# A minibinder against a ribbon-helix-helix protein

Our target is a ribbon-helix-helix domain-containing protein from Pseudomonadota, or possibly one domain of it. The site is a mostly helical surface, with nonpolar side chains alongside polar and charged ones.

Here is the target sequence: MIFMCEIFAHQPTENYRFITRSIRIDGHATSVKLEASFWETLEEIAEYQGLSVPRFISTIYKEALEHNGEVTNFASLLRCACLIYSRKPQETLSTL

And here is our starting minibinder, 64 residues long: SSEEEKERVIEEFLRRYADDPEIRRLIEEMRRKTPTLLVLFLMVNAEVDREIFRENLKILVERV

The two are predicted to dock like this:
Amino acid sequence: MIFMCEIFAHQPTENYRFITRSIRIDGHATSVKLEASFWETLEEIAEYQGLSVPRFISTIYKEALEHNGEVTNFASLLRCACLIYSRKPQETLSTL
Amino acid sequence: SSEEEKERVIEEFLRRYADDPEIRRLIEEMRRKTPTLLVLFLMVNAEVDREIFRENLKILVERV
Repeated sequence: MIFMCEIFAHQPTENYRFITRSIRIDGHATSVKLEASFWETLEEIAEYQGLSVPRFISTIYKEALEHNGEVTNFASLLRCACLIYSRKPQETLSTL
Repeated sequence: SSEEEKERVIEEFLRRYADDPEIRRLIEEMRRKTPTLLVLFLMVNAEVDREIFRENLKILVERV
């Protein structure tokens, strides 16, 4: 079936637009730049885990910093969170 | 309460897979890297079969 291809082909350009948000981590403002659709997914993840988006992001940042002593490719780490969540089987069949 | 809730979820899955040393090792490795991502993974994969769970967890550990 080609519904997924049609969905991607008709996605508004705005979904690929980069949005930068500032997060405070231990008194430092850290900028996070992601495509708009990933920010929407992060909002769903945060709600799923009972956290705010800033709290979810800052917690992951601090954990990565503690483990590695530095944080590189943070946007990729957040996209990984989105990939984990998007593989969740939660489709509701709308056959009526 | 969030740190205690994360630890509670992780310990639940460690008990669930007490008989699978590879899954336990992978959980502990992710716990060291990013426990918040681990908890997200565990909750999303709570009801998948063990073999799928292991495969997905291996991929997560490799990417993080």

Everything we conclude about binding comes from computed structures and outcomes, none of them measured.

The binder lays helix 3 across the target's Ile45, Tyr48, Phe56, Ile60, Ala81 and Ile84. Helix 2 meets target His67, helix 1 reaches target Glu63, and helix 4 runs past target Arg87. We build each variant from the best design so far, the working design, and compare the two. Mutations are always in the binder.

1. Against the working design, p.Leu37Lys with p.Phe41Met is predicted to make a far poorer binder. In helix 3, Leu37 rests against target Ile60, Leu77 and Ala81, while Phe41 only grazes target Ile84. The variant cannot be placed reliably on the target. Burying a charge among nonpolar groups is the likely problem, though we cannot separate the two mutations.

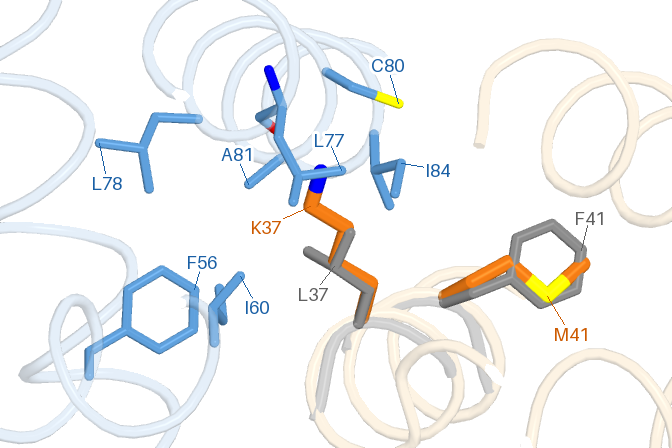
Here are p.Leu37Lys and p.Phe41Met, laid onto the earlier pose near target Ile60, Leu77 and Ile84, with old side chains gray, new ones orange and target residues blue. Throughout, dashed lines are the polar contacts of just the one model drawn; the text follows the consensus of the predictions, so the two can differ.

2. Variant p.Val44Tyr, modelled against the target, shows a loss in affinity. Val44, in helix 3, contacts target Ile84, Tyr85 and Lys88. Tyrosine trades Lys88 for target Pro89 and hydrogen-bonds to the target backbone at Tyr85 and Arg87. Other contacts appear too, but binder Leu40 loses target Ile84, so the bulky ring may disturb more valuable packing nearby.

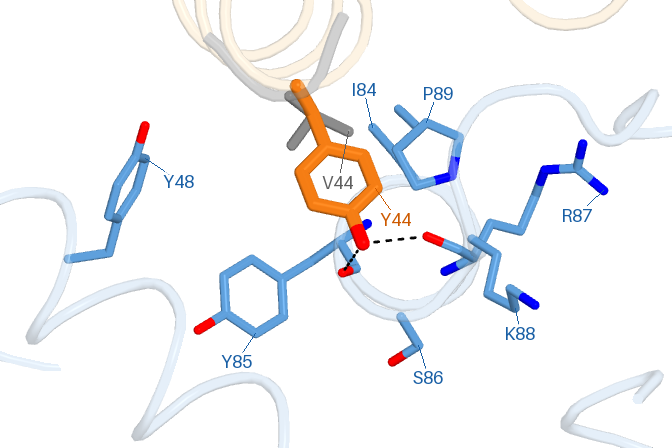
We see p.Val44Tyr beside target Ile84, Tyr85, Arg87 and Pro89.

3. The thing to know about p.Leu40Asp with p.Phe41Trp is that the pair greatly weakens the predicted interaction. Leu40, midway along helix 3, nestles among target Ile45, Tyr48, Gln49, Ala81 and Ile84, with binder Phe41 at the edge. No dependable bound arrangement emerges. Aspartate would be costly to strip of water here, although the larger tryptophan may contribute.

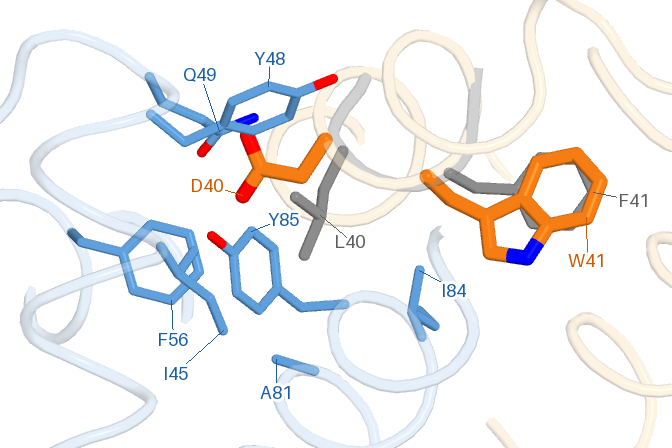
Mutations p.Leu40Asp and p.Phe41Trp are overlaid on the earlier pose, near target Ile45, Tyr48 and Ile84.

4. Introduced into this binder, p.Leu40Ser is a major setback for predicted binding. Again the complex is uncertain, and now position 40 alone is responsible. Serine is small, polar and uncharged, so losing leucine's nonpolar bulk against target Ile45, Tyr48 and Ile84 seems to be enough.

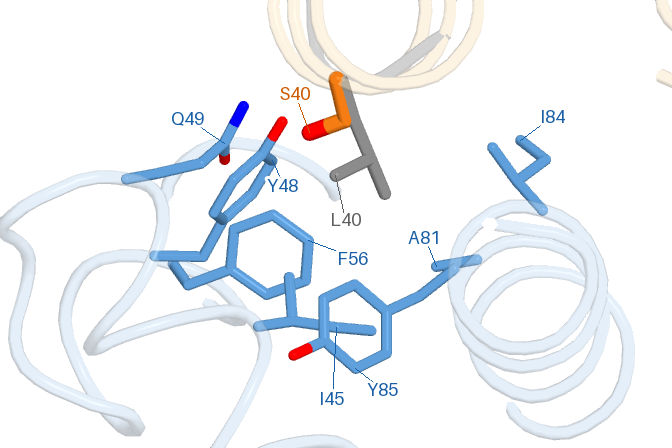
The earlier pose carries p.Leu40Ser, among target Ile45, Tyr48, Ala81 and Ile84.

5. Here p.Lys6Arg with p.Leu40Pro sharply lowers predicted binding. Lys6, in helix 1, forms a salt bridge with target Glu63. Arginine keeps that charge, whereas proline removes the leucine side chain and tends to break helices. We suspect proline, but the mutations come together and give no trustworthy complex to inspect. The start remains our working design.

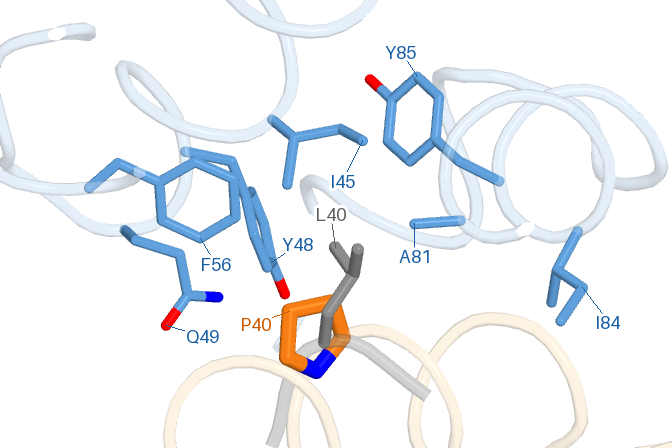
This view shows p.Leu40Pro with target Ile45, Tyr48 and Ile84.

6. Against the working design, p.Lys33Arg with p.Met43Arg is predicted to make a better binder. Position 33, in helix 2, leans on target His67 either way. In helix 3, Arg43 keeps methionine's packing and backbone hydrogen bond with target Tyr48, and adds a hydrogen bond to target Gln49. That bond is a plausible explanation, though this pair alone cannot assign credit. We carry both mutations forward.

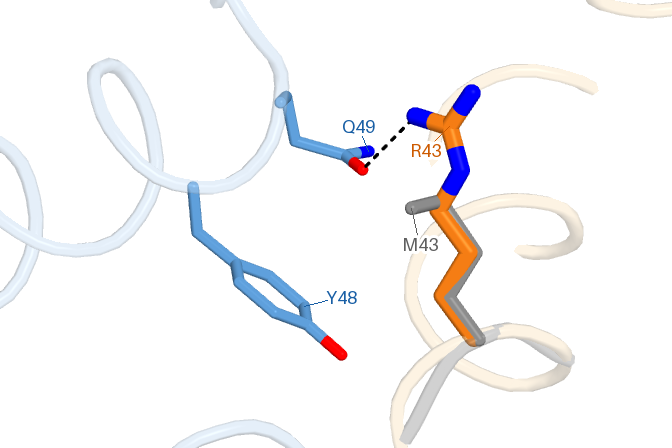
We see p.Met43Arg beside target Tyr48 and Gln49.

7. Variant p.Arg63Lys, modelled against the target, shows essentially no change in affinity. Arg63, late in helix 4, brushes target Cys80 and Leu83, and lysine brushes only Cys80. Binder Phe41 also settles against target Ile84. This peripheral position apparently accepts either positive side chain, and we keep arginine.

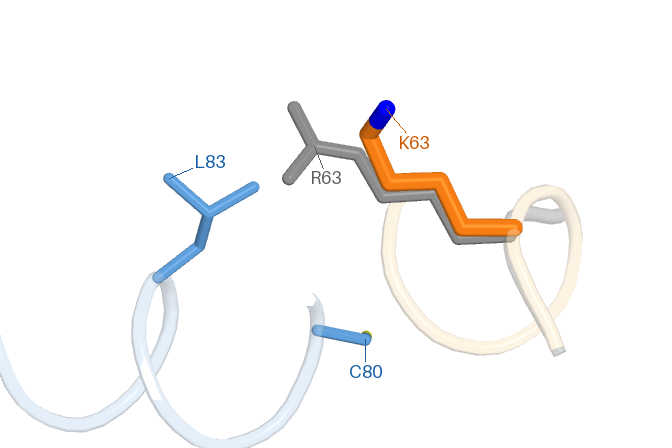
Mutation p.Arg63Lys appears with target Cys80 and Leu83.

8. The thing to know about p.Arg43Ala is that it weakens the predicted interaction. Alanine still touches target Tyr48, but the hydrogen bonds with Tyr48 and Gln49 disappear. A contact gained between binder Leu37 and target Leu77 does not compensate. Arginine's reach and polar tip appear to matter.

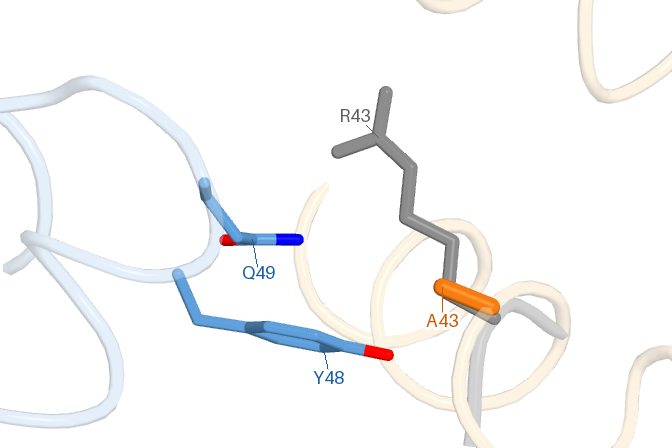
Here is p.Arg43Ala next to target Tyr48 and Gln49.

9. Introduced into this binder, p.Thr36Ser is a large setback for predicted binding. Thr36, early in helix 3, hydrogen-bonds to target Glu63 through both backbone and side chain, and presses against target Phe56 and Ile60. Serine keeps the bonds but loses the packing. The residues differ by just a methyl group, which suggests that this small nonpolar contact is worth a great deal.

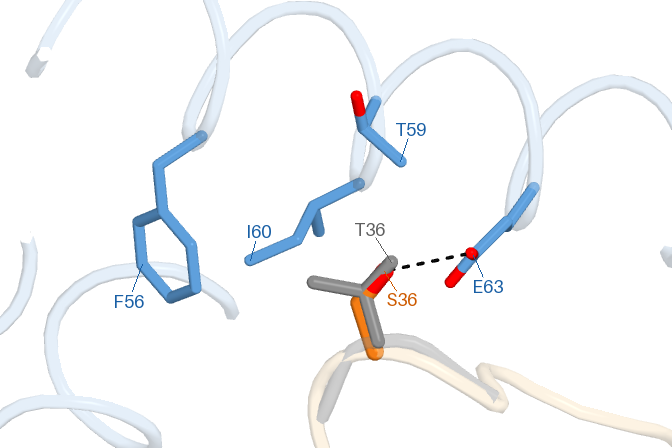
This view shows p.Thr36Ser with target Phe56, Ile60 and Glu63.

10. Here p.Arg43Glu lowers predicted binding. Like alanine, glutamate stays against target Tyr48 but loses the hydrogen bonds with it and with target Gln49, although binder Phe41 gains contact with target Ile84. Polarity alone seems insufficient: the position appears to prefer a long hydrogen-bond donor. Arg43 stays.

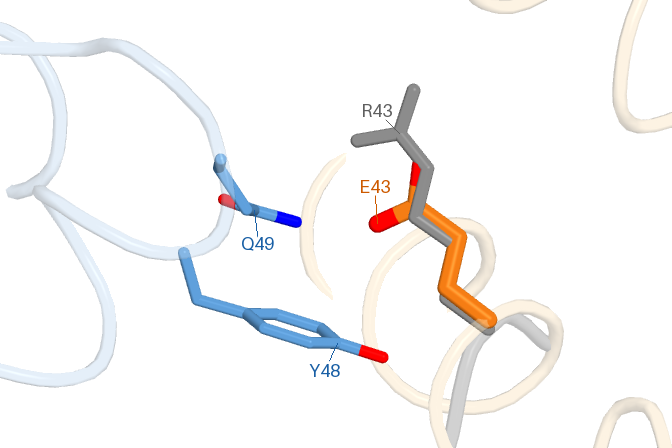
We see p.Arg43Glu alongside target Tyr48 and Gln49.

11. Against the working design, p.Ile59Val is predicted to leave binding about the same. Ile59, in helix 4, only skims target Arg87, and the shorter valine makes no lasting target contact. Binder Phe41 again meets target Ile84. There is probably little to lose by trimming isoleucine, and the working design stands.

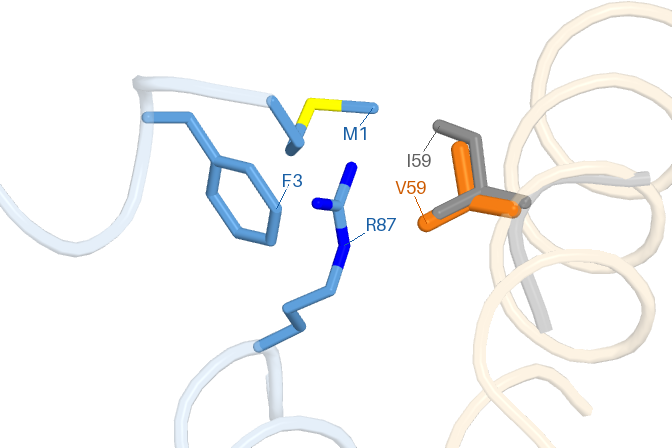
Mutation p.Ile59Val appears with target Met1, Phe3 and Arg87.

12. Variant p.Ile59Glu, modelled against the target, shows a gain in affinity. A glancing contact becomes a salt bridge with target Arg87. Binder Val44 and Asn56 now also lie against that arginine, and binder Phe41 against target Ile84. Since the Phe41 contact also appears in variants that bring no benefit, charge pairing is the likelier cause. Glu59 joins the working design.

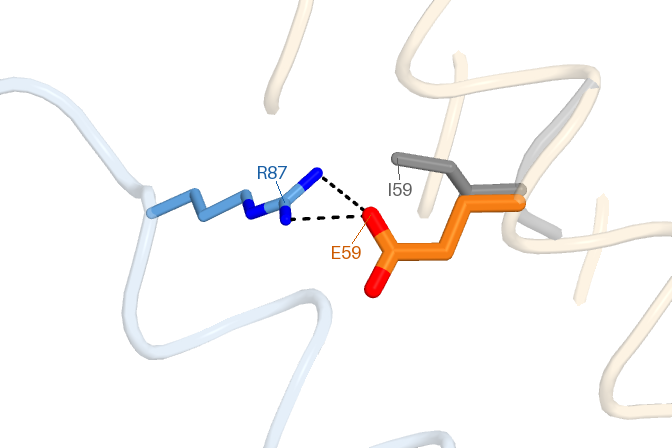
Here is p.Ile59Glu beside target Arg87.

13. The thing to know about p.Asn56Trp is that it leaves the predicted interaction much as it is. Asn56, in helix 4, both touches and hydrogen-bonds to target Arg87. Tryptophan keeps only the packing, and its broad ring may offset the missing bond. We do not adopt it.

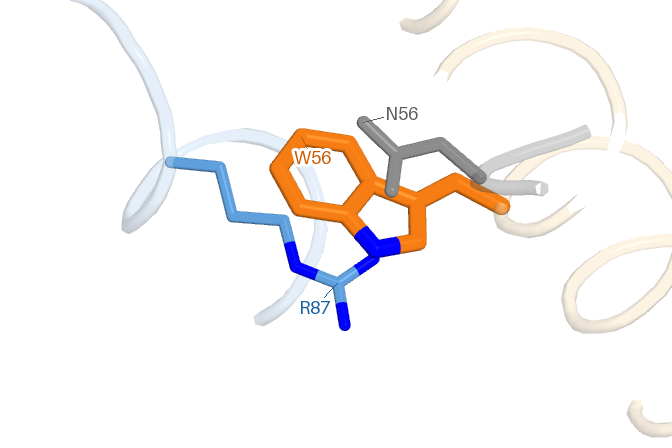
This view shows p.Asn56Trp with target Arg87.

14. Introduced into this binder, p.Arg33Lys is a neutral change for predicted binding. Either long side chain lies against target His67. This reversal undoes half of variant 6, so it points to Arg43 as the source of that gain. Arg33 remains in place.

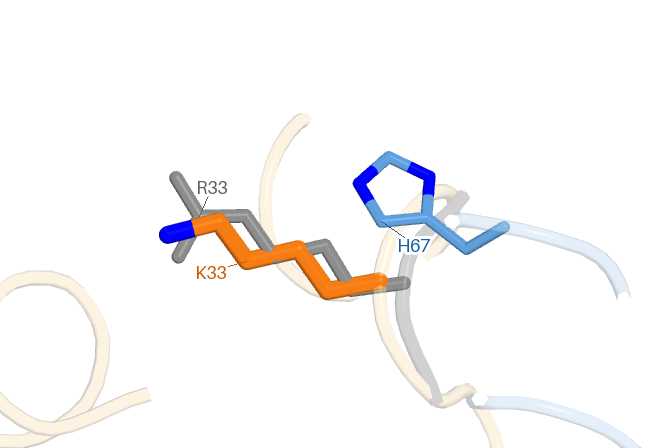
We see p.Arg33Lys next to target His67.

15. Here p.Asn56Arg raises predicted binding. The new arginine rests against target Arg87, gives up asparagine's hydrogen bond and brings like charges close together. These contacts do not explain the gain. Arginines can stack, and binder Glu59 might ease the repulsion, but that is conjecture. We carry Arg56 forward.

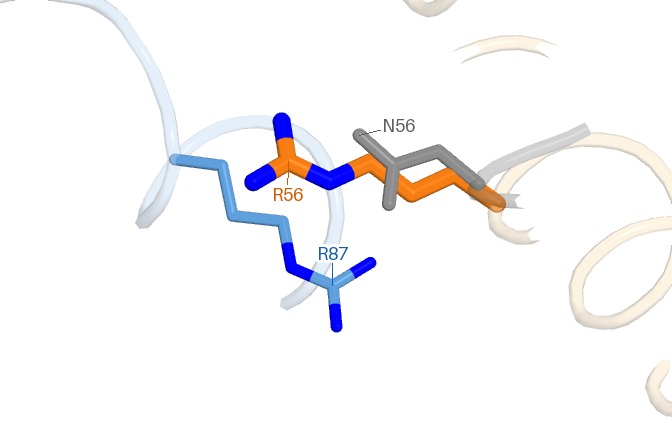
Mutation p.Asn56Arg appears beside target Arg87.

16. Against this updated working design, p.Arg33Lys is predicted to leave binding essentially unchanged. Contact with target His67 persists. Binder Leu37 exchanges target Ile84 for Ile60, and binder Arg43 picks up a backbone hydrogen bond to target Tyr48, with no evident net effect. We again keep Arg33.

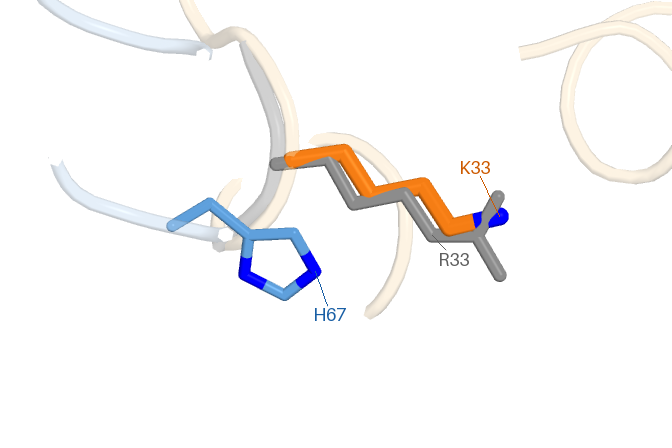
Here is p.Arg33Lys with target His67.

17. Variant p.Leu37Trp, modelled against the target, shows a large loss in affinity. In the working design, Leu37 fits against target Ala81 and Ile84. With tryptophan, the binder finds no convincing placement. The ring is probably too large, and together with variant 1 this suggests that both size and nonpolar character matter here.

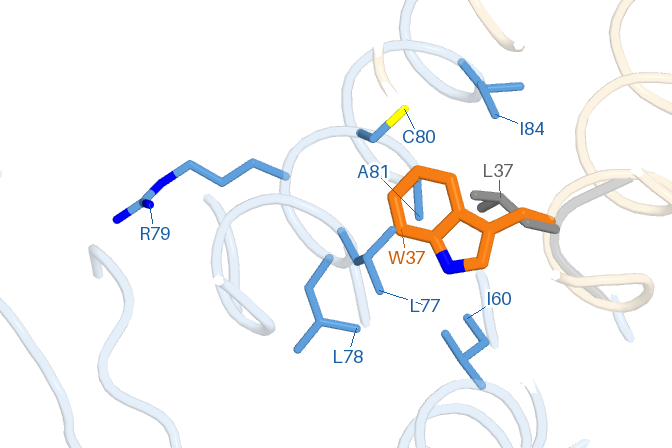
The earlier pose carries p.Leu37Trp, near target Ile60, Leu77, Ala81 and Ile84.

18. The thing to know about p.Leu40Tyr with p.Glu59Asp is that the pair severely weakens the predicted interaction. The bound geometry is too uncertain to read. Tyrosine may crowd leucine's space between target Ile45 and Ile84, and the shorter aspartate may strain the salt bridge to target Arg87. We cannot divide the blame, and we keep neither.

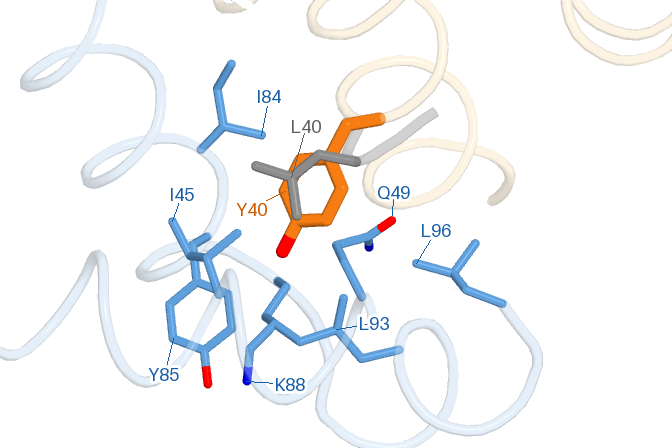
This view shows p.Leu40Tyr with target Ile45, Gln49, Ile84 and Tyr85.

19. Introduced into this binder, p.Val44Ile is roughly neutral for predicted binding. Isoleucine keeps valine's contacts with target Ile84, Arg87 and Lys88, and adds target Tyr48 and Tyr85. There seems to be room for an extra carbon, but touching more of the target brings no clear benefit. Val44 stays.

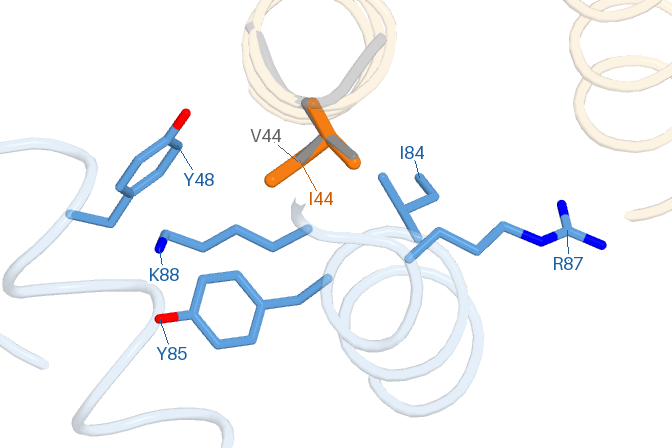
We see p.Val44Ile among target Tyr48, Ile84, Tyr85, Arg87 and Lys88.

The best design overall is therefore variant 15, which carries p.Lys33Arg, p.Met43Arg, p.Asn56Arg and p.Ile59Glu. It is predicted to bind far better than the start, and its interface is modelled with confidence.

Here is its sequence: SSEEEKERVIEEFLRRYADDPEIRRLIEEMRRRTPTLLVLFLRVNAEVDREIFRERLKELVERV

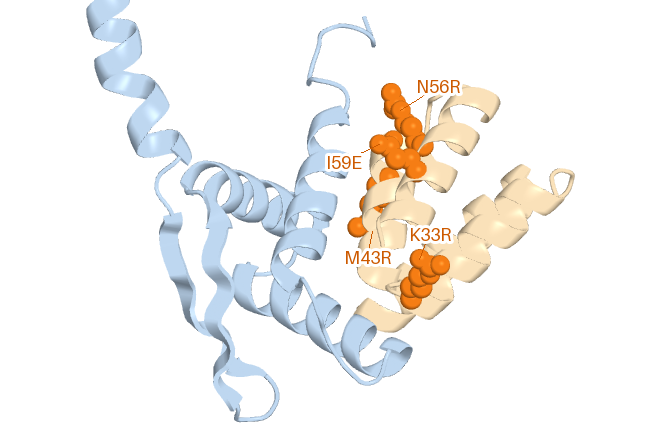
The whole final complex shows the target in pale blue and the binder in pale orange, with side chains that differ from the start as orange spheres.

So what does this target want from a binder? The predictions favor a closely fitted helix 3. That means threonine at 36, with its hydroxyl for target Glu63 and its methyl for target Phe56 and Ile60. It also means leucines at 37 and 40 against the nonpolar surface around target Ala81 and Ile84, and valine or isoleucine at 44.

Around that core, they favor long charged side chains: arginine at 43 to reach target Gln49, glutamate at 59 to pair with target Arg87 and, for less obvious reasons, arginine at 56. Binder positions 33 and 63 accept either lysine or arginine.

The predictions argue against serine at 36 or 40, large aromatic rings at 37 or 44, and alanine or glutamate at 43. Lysine at 37 and aspartate, proline or tyrosine at 40 also look best avoided, though we see each only alongside another mutation.